Designing a binder for a target helix with a glycine in its face

The most distinctive feature of this site is a glycine. It sits in a target helix, between a leucine and a threonine, and because it has no side chain it leaves a shallow spot where a binder can come close to the helix itself. The target is an anti-sigma factor antagonist from Thermotogota, a kind of protein that helps free sigma factors by engaging the proteins that hold them back.

The target's sequence: MLKVNEENGWSIVHMQDELDMSNSNQFKEEVIRVLIENGKTHVALDFSSLEYIDSSGLGTVVSLHKRCKMNGGKLVIFGISQTLLKLFKLTSLDKALNLYEHKEAVFGSGKQ

The binder is a 70-residue minibinder built from three helices. Its starting sequence: SEEEEELLEELMEIFREIIKGFPDEELEAFEEILEELLEEAREEGDEEGAELYRAMKEQIEEVREERRSQ

Structure prediction before any mutation:
């Protein structure tokens, strides 16, 4: 079950400790069904508890980014660990995606 | 330089291993991302970035081509 709360116009999705081949497709389908298909197209992924992501997880993030954008919304990520940030940099996803240090930065993104 | 070329090749091997786990739809989405990054790099005169994104797009195209030939 998706852990979501609504705050300041964002649907904040609290990630578990891993996003990998075992759960990434189900996670993607739940975000699409529960949020995007219900008009919740501004999605913030809370990576604060995320300790591990593999290629399936990265692909899911890429897919959700495109899905939010296609629906007039936006995908952002906050709370990413330094270890995982290195992986995002290797794939240039740090340049492509909207990464923030913490939640408050997401709400203040217009002041960057 | 020969050292920069070797580093780029090593990075592309790592990148290829990562994207080999992507389904076709996600490869397409990533290619679109890389096209946008490439375009931005060209507008900004970031030739190193443009070279990187072009090489990454080539890896995606190769993976997709391999899947089509099966």
């Amino acid at each position: 079950m998706l852990k979501v709360n609504e705050e300041n116009g964002w649907s904040i999705v609290h990630m578990q400790d891993e996003l990998d081949m075992s759960n990434s497709n189900q996670f993607k389908e739940e975000v699409i069904r529960v949020l995007i298909e219900n008009g919740k197209t501004h999605v913030a992924l809370d990576f604060s508890s995320l300790e591990y992501i593999d290629s399936s997880g990265l692909g899911t993030v890429v897919s959700l980014h495109k899905r939010c954008k296609m629906n007039g919304g936006k995908l952002v990520i906050f709370g990413i660990s330094q270890t995982l940030l290195k992986l995002f940099k290797l794939t240039s996803l740090d340049k492509a995606l909207n990464l923030y240090e913490h939640k408050e930065a997401v709400f203040g993104s217009g002041k960057q | 330089s020969e050292e920069e070329e070797e580093l780029l090749e090593e990075l592309m091997e790592i990148f290829r291993e990562i994207i080999k786990g992507f389904p076709d739809e996600e490869l397409e989405a990533f290619e679109e991302i890389l096209e946008e990054l490439l375009e931005e790099a060209r507008e900004e005169g970031d030739e190193e970035g443009a070279e990187l994104y072009r090489a990454m797009k080539e890896q995606i195209e190769e993976v997709r081509e391999e899947r089509r030939s099966q």

The glycine is G59 of the target. Around it lie S55, L58, V62 and S63, and the lysines K28, K66 and K69 make the surroundings positively charged. A second target stretch, from L87 to L97, adds a greasier surface that includes L90, L93 and A96. In the starting design, the binder's F22 covered S55, L58 and G59, while its E26, E32 and E36 formed salt bridges with K28, K66 and K69. Binder residues L11, F15, I18, F30, I33, L37 and M56 lay against the second stretch, the neighboring helix, or both. Every structure described here is a computed model, and every verdict on binding comes from a calculated score of the interface, not from a laboratory measurement. Each trial was compared with the best design so far, called the reference.

Trial 1 made the mutation I to L at position 33, in the binder's second helix. The sequence containing this mutation was predicted to bind the target with about unchanged tightness, so the starting design stayed the reference. I33 had rested against V62 and H65 of the target. L33 kept H65 but exchanged V62 for A96. The two side chains are equally greasy and similar in size, which probably explains why so little changed.

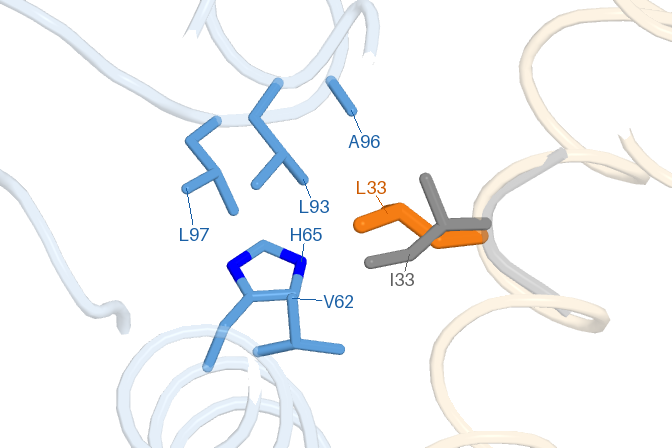
Close-up of I33L in the binder, with the old side chain gray, the new one orange and the target's residues, including V62, H65 and A96, in blue. Here and below, any dashes link polar atoms that lie close in one sampled model; some don't hold up in repeat predictions, and the text doesn't count them.

Trial 2 combined I to L at position 33 with a second mutation, L to K at position 52 in the third helix. The predicted outcome of the pair was a gain in binding to the target, and the double mutant became the reference. L33 now lay against V62 and A96, in place of V62 and H65. At position 52, the old leucine and the new lysine alike only grazed S92 of the target. Since the change at position 33 had made no real difference alone, K52 may have mattered, but it was not tested by itself and the contacts do not explain the gain.

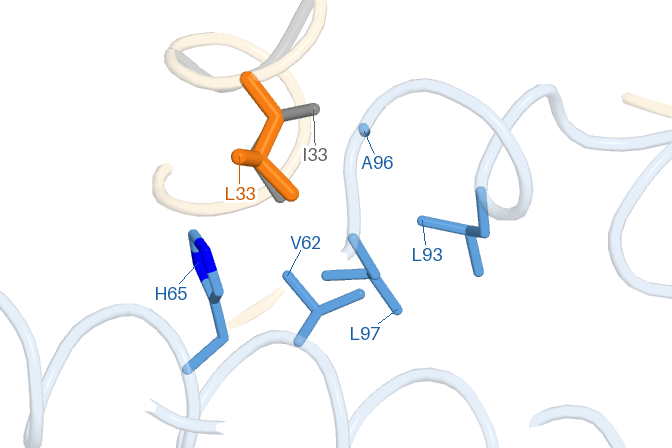
Close-up of I33L in the binder, near V62, H65 and A96 of the target.

Trial 3 made two mutations, F to Q at position 30 in the second helix and M to Q at position 56 in the third. Predicted binding to the target after this pair: greatly reduced, tentatively. The reference was kept. F30 had covered T91 and L93 of the target; Q30 instead formed a hydrogen bond to the backbone of T91. M56 had touched T91 and S92, and Q56 replaced those contacts with hydrogen bonds to S92 and to the backbone of L90. Losing a large greasy ring beside L93 is a likely cause, though this trial alone could not divide the blame.

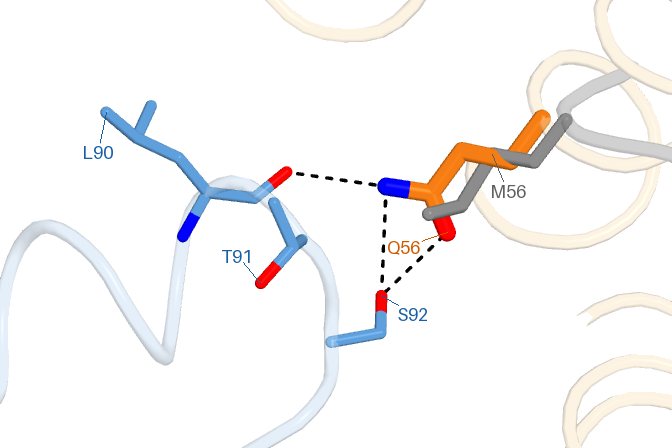
Close-up of M56Q in the binder, near L90, T91 and S92 of the target.

Trial 4 made only the mutation M to Q at position 56. Following it, the binder was predicted to bind the target more tightly than the reference, and it became the new reference. Q56 made the same hydrogen bonds as before, to S92 and to the backbone of L90, and the binder's I14 now also touched L90. A polar side chain probably suits this polar spot better than methionine did. The result also shifts suspicion for the previous loss toward Q30, at least when it is combined with Q56.

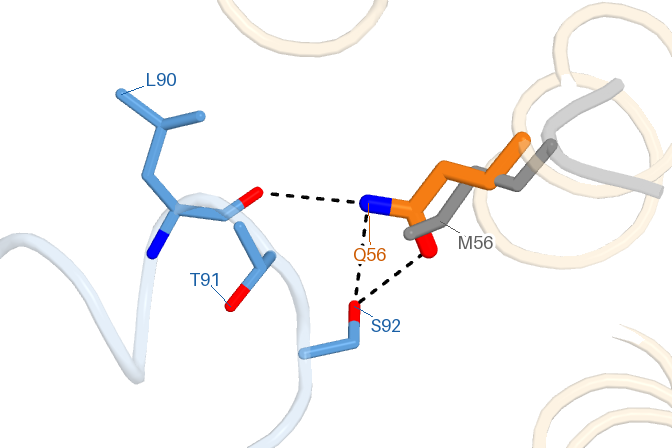
Close-up of M56Q in the binder, near L90, T91 and S92 of the target.

Trial 5 made the mutation L to F at position 33. The sequence containing it was predicted to bind the target more loosely, and the reference stayed. L33 had nestled among V62, H65 and A96 of the target. F33 kept the first two but traded A96 for K66. The bulkier ring probably fits this place less well than leucine.

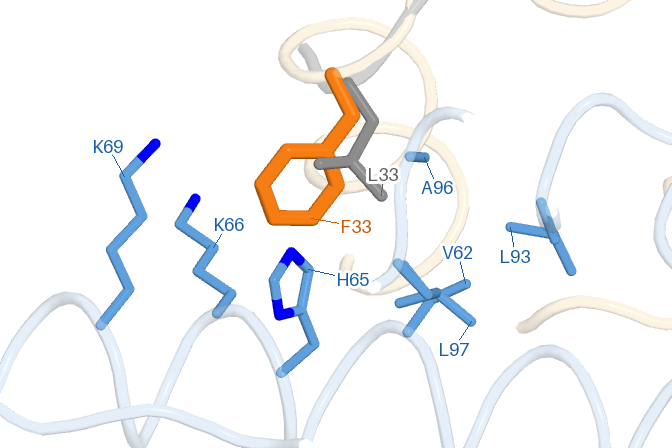
Close-up of L33F in the binder, near V62, H65, K66 and A96 of the target.

Trial 6 made two mutations, L to W at position 11 in the first helix and E to I at position 26 in the second. The predicted outcome of the pair was a large loss of binding to the target, so neither was kept. W11 gained on paper: L11 had only brushed L90, whereas the tryptophan lay against it and formed a hydrogen bond to its backbone. I26 still touched G59 and S63 and added V62, but the salt bridge between E26 and K28 was gone. That lost charge pairing may be the reason, although the two changes were not separated.

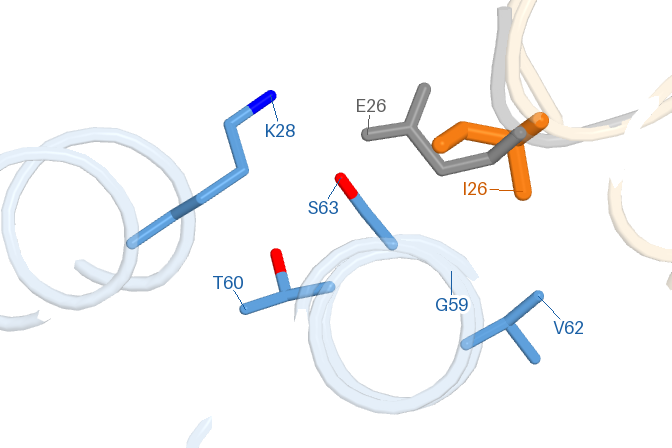
Close-up of E26I in the binder, near K28, G59, V62 and S63 of the target.

Trial 7 made the mutation E to Y at position 17, in the first helix. Predicted binding to the target after it: about unchanged, tentatively. The reference stayed. Both E17 and Y17 came only marginally near S55 of the target. A side chain with so little contact probably has little influence, whatever its chemistry.

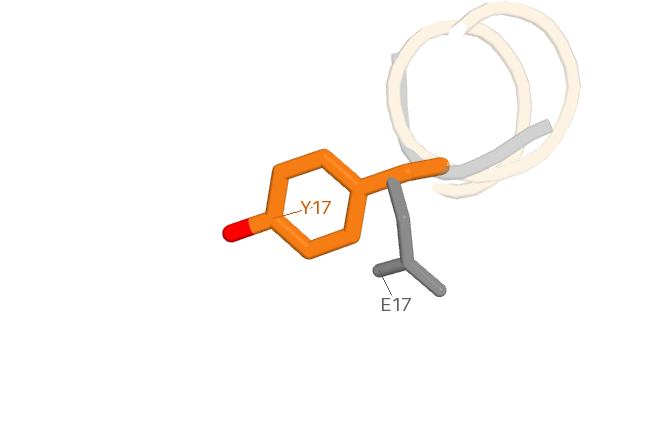
Close-up of E17Y in the binder, with no target residue close enough to be drawn.

Trial 8 made the mutation E to L at position 36, in the second helix. Following it, the binder was predicted to bind the target about as tightly as the reference, which was kept. E36 had formed a salt bridge with K69, while L36 made only slight contact with that lysine. This particular salt bridge seems to contribute little to the predicted binding.

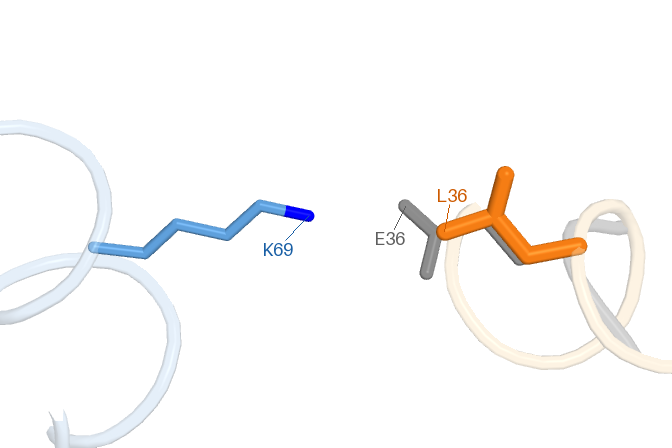
Close-up of E36L in the binder, near K69 of the target.

Trial 9 made two mutations, L to I at position 11 and L to Q at position 33. The sequence containing both was predicted to bind the target much more loosely, and the reference stayed. The model gave no reliable placement for this binder, so its new contacts cannot be read. L33 had been set against V62, H65 and A96, and a polar glutamine is probably a poor match for the greasy part of that surface. I11 changed at the same time, so the cause remains shared.

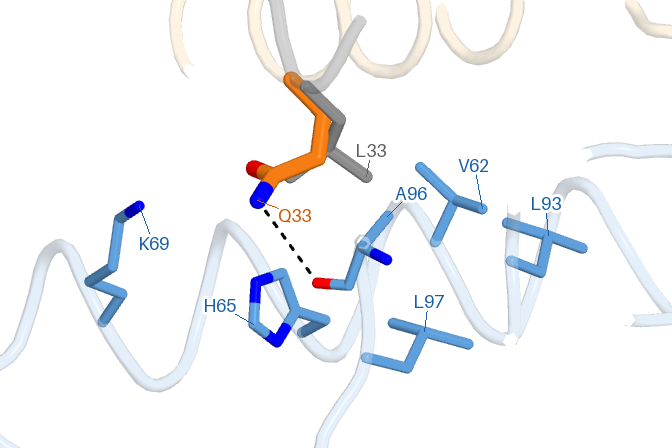
Close-up of L33Q in the binder, near V62, H65 and A96 of the target.

Trial 10 made the mutation E to Q at position 36. Its predicted outcome was no real change in binding to the target, and the reference was kept. The salt bridge to K69 disappeared again, leaving Q36 with only slight contact. Glutamate, leucine and glutamine all scored about alike here, which suggests that the position is tolerant.

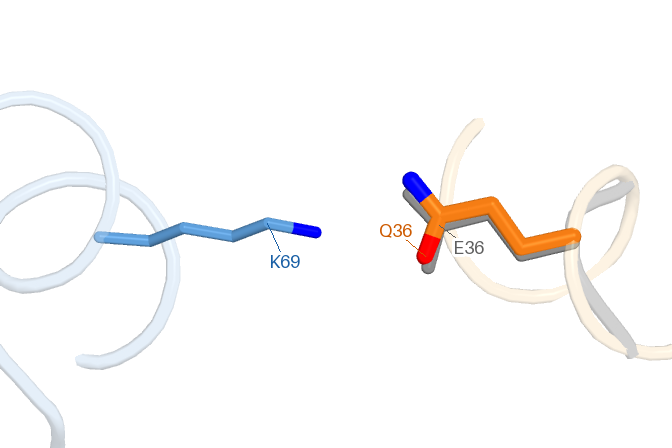
Close-up of E36Q in the binder, near K69 of the target.

Trial 11 made the mutation F to Y at position 15, in the first helix. Predicted binding to the target after it: about unchanged, tentatively. The reference stayed. Both residues lay against T91 of the target. Tyrosine keeps the aromatic ring, which is probably why the swap was tolerated.

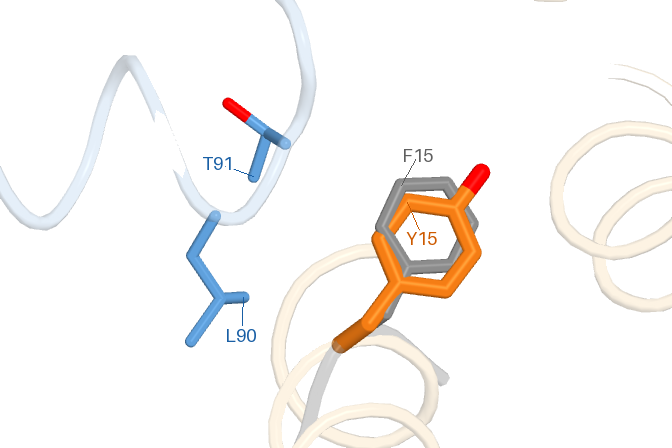
Close-up of F15Y in the binder, near L90 and T91 of the target.

Trial 12 made the mutation F to H at position 22, in the loop between the first two helices. Following it, the binder was predicted to bind the target far less tightly, and the reference was kept. F22 had covered S55, L58 and G59 of the target. With H22, the model no longer settled on a trustworthy arrangement. Histidine is smaller and more polar than phenylalanine, so it probably fills this spot poorly.

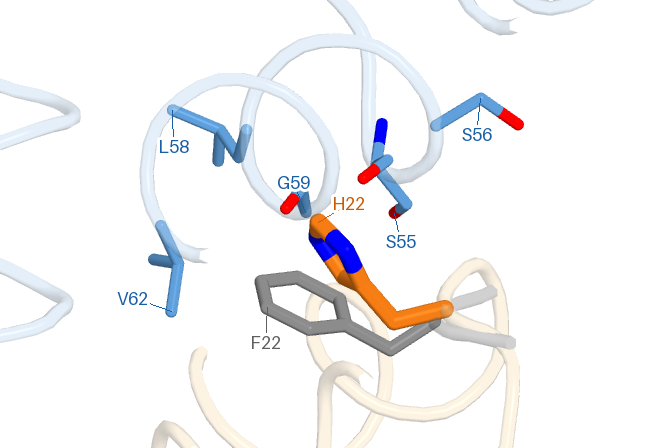
Close-up of F22H in the binder, laid onto the earlier design's pose, near S55, L58 and G59 of the target.

Trial 13 made the mutation E to L at position 26. The sequence containing it was predicted to bind the target much more loosely, and the reference stayed. L26 still touched G59, but the salt bridge with K28 and the contact with S63 were lost. Nearby, F22 let go of G59, while the backbone of the binder's G21 gained a hydrogen bond to S55. The missing negative charge opposite K28 is the likeliest reason, and this time no second mutation clouded the result.

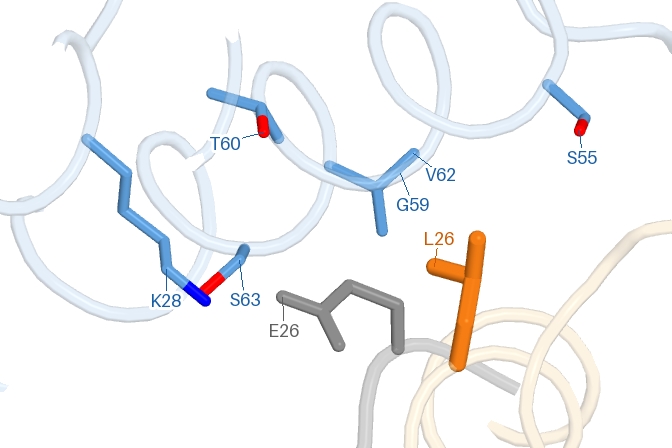
Close-up of E26L in the binder, near K28, S55, G59 and S63 of the target.

Trial 14 made two mutations, L to H at position 11 and F to K at position 15. The predicted outcome of the pair was a loss of binding to the target, and the reference was kept. H11 lay more firmly against L90 than L11 had, and K15 moved from T91 to L90. Q56 exchanged its hydrogen bond to the backbone of L90 for one to the backbone of T91. Losing the aromatic ring at position 15 may have hurt, since tyrosine had been tolerated there, but the pair was not split.

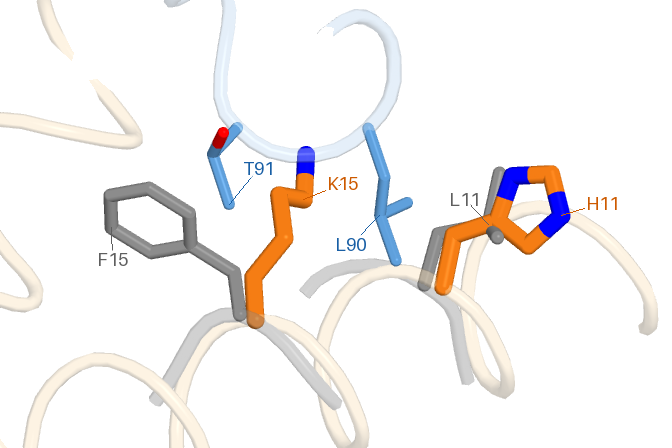
Close-up of L11H and F15K in the binder, near L90 and T91 of the target.

Trial 15 made the mutation E to Y at position 26. Predicted binding to the target after it: greatly reduced, tentatively. The reference stayed. Y26 touched K28, G59, T60 and S63 and formed a hydrogen bond to T60, so it had more neighbors than E26. It could not, however, replace the salt bridge with K28, and that charge probably counts for more than the added contact.

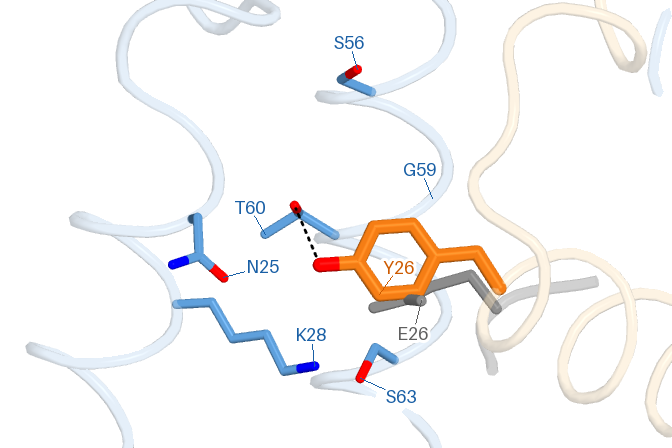
Close-up of E26Y in the binder, near K28, G59, T60 and S63 of the target.

Trial 16 made the mutation P to K at position 23, in the same loop as F22. Following it, the binder was predicted to bind the target more tightly than the reference, and it was carried forward. P23 had made no lasting contact. K23 formed a hydrogen bond to N25 of the target, although it also sat near K28, which has the same charge. The binder's E25 gained a salt bridge with K28, while I14 lost L90 and E26 lost S63. The new polar and charged contacts probably outweighed the repulsion.

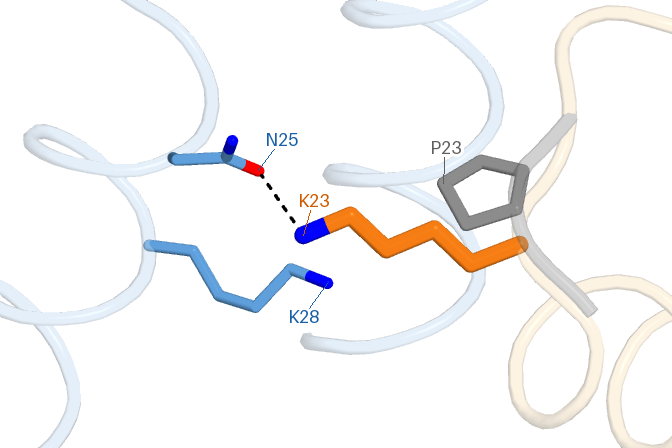
Close-up of P23K in the binder, near N25 and K28 of the target.

This last design was the overall best, predicted to bind far better than the starting one. It carries L33, K52, Q56 and K23, and its sequence is: SEEEEELLEELMEIFREIIKGFKDEELEAFEELLEELLEEAREEGDEEGAEKYRAQKEQIEEVREERRSQ

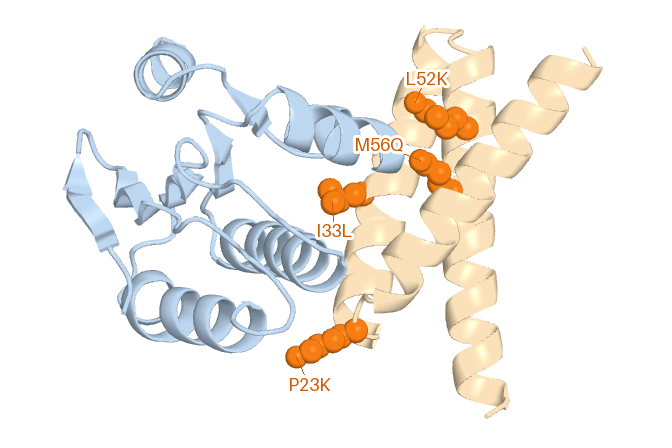
The whole final complex, with the target pale blue, the binder pale orange and the side chains that differ from the start shown as orange spheres.

For this target, the predictions favor a binder that sets a phenylalanine over S55, L58 and G59, as F22 does, and a glutamate opposite K28, as E26 does. Leucine and tyrosine at position 26 each brought a large predicted loss, and isoleucine did so as part of a pair. At position 33 they favor a medium-sized greasy residue, with isoleucine and leucine about equal; phenylalanine did worse, and glutamine belonged to a pair that did much worse. Position 15 accepts phenylalanine or tyrosine, and lysine there is suspect, though it was tried only alongside H11. F30 looks worth keeping over T91 and L93, with the caution that its replacement was tested only together with Q56. Near S92, glutamine at position 56 is favored over methionine, and lysine at position 23 over proline, close to N25. K52 is promising but was never isolated, and position 11 changed only in pairs, so its needs remain open. Positions 17 and 36 appear tolerant, which also warns that not every salt bridge on this lysine-rich surface carries the same weight. What to avoid, above all, is giving up the negative charge facing K28 or the aromatic cover over G59.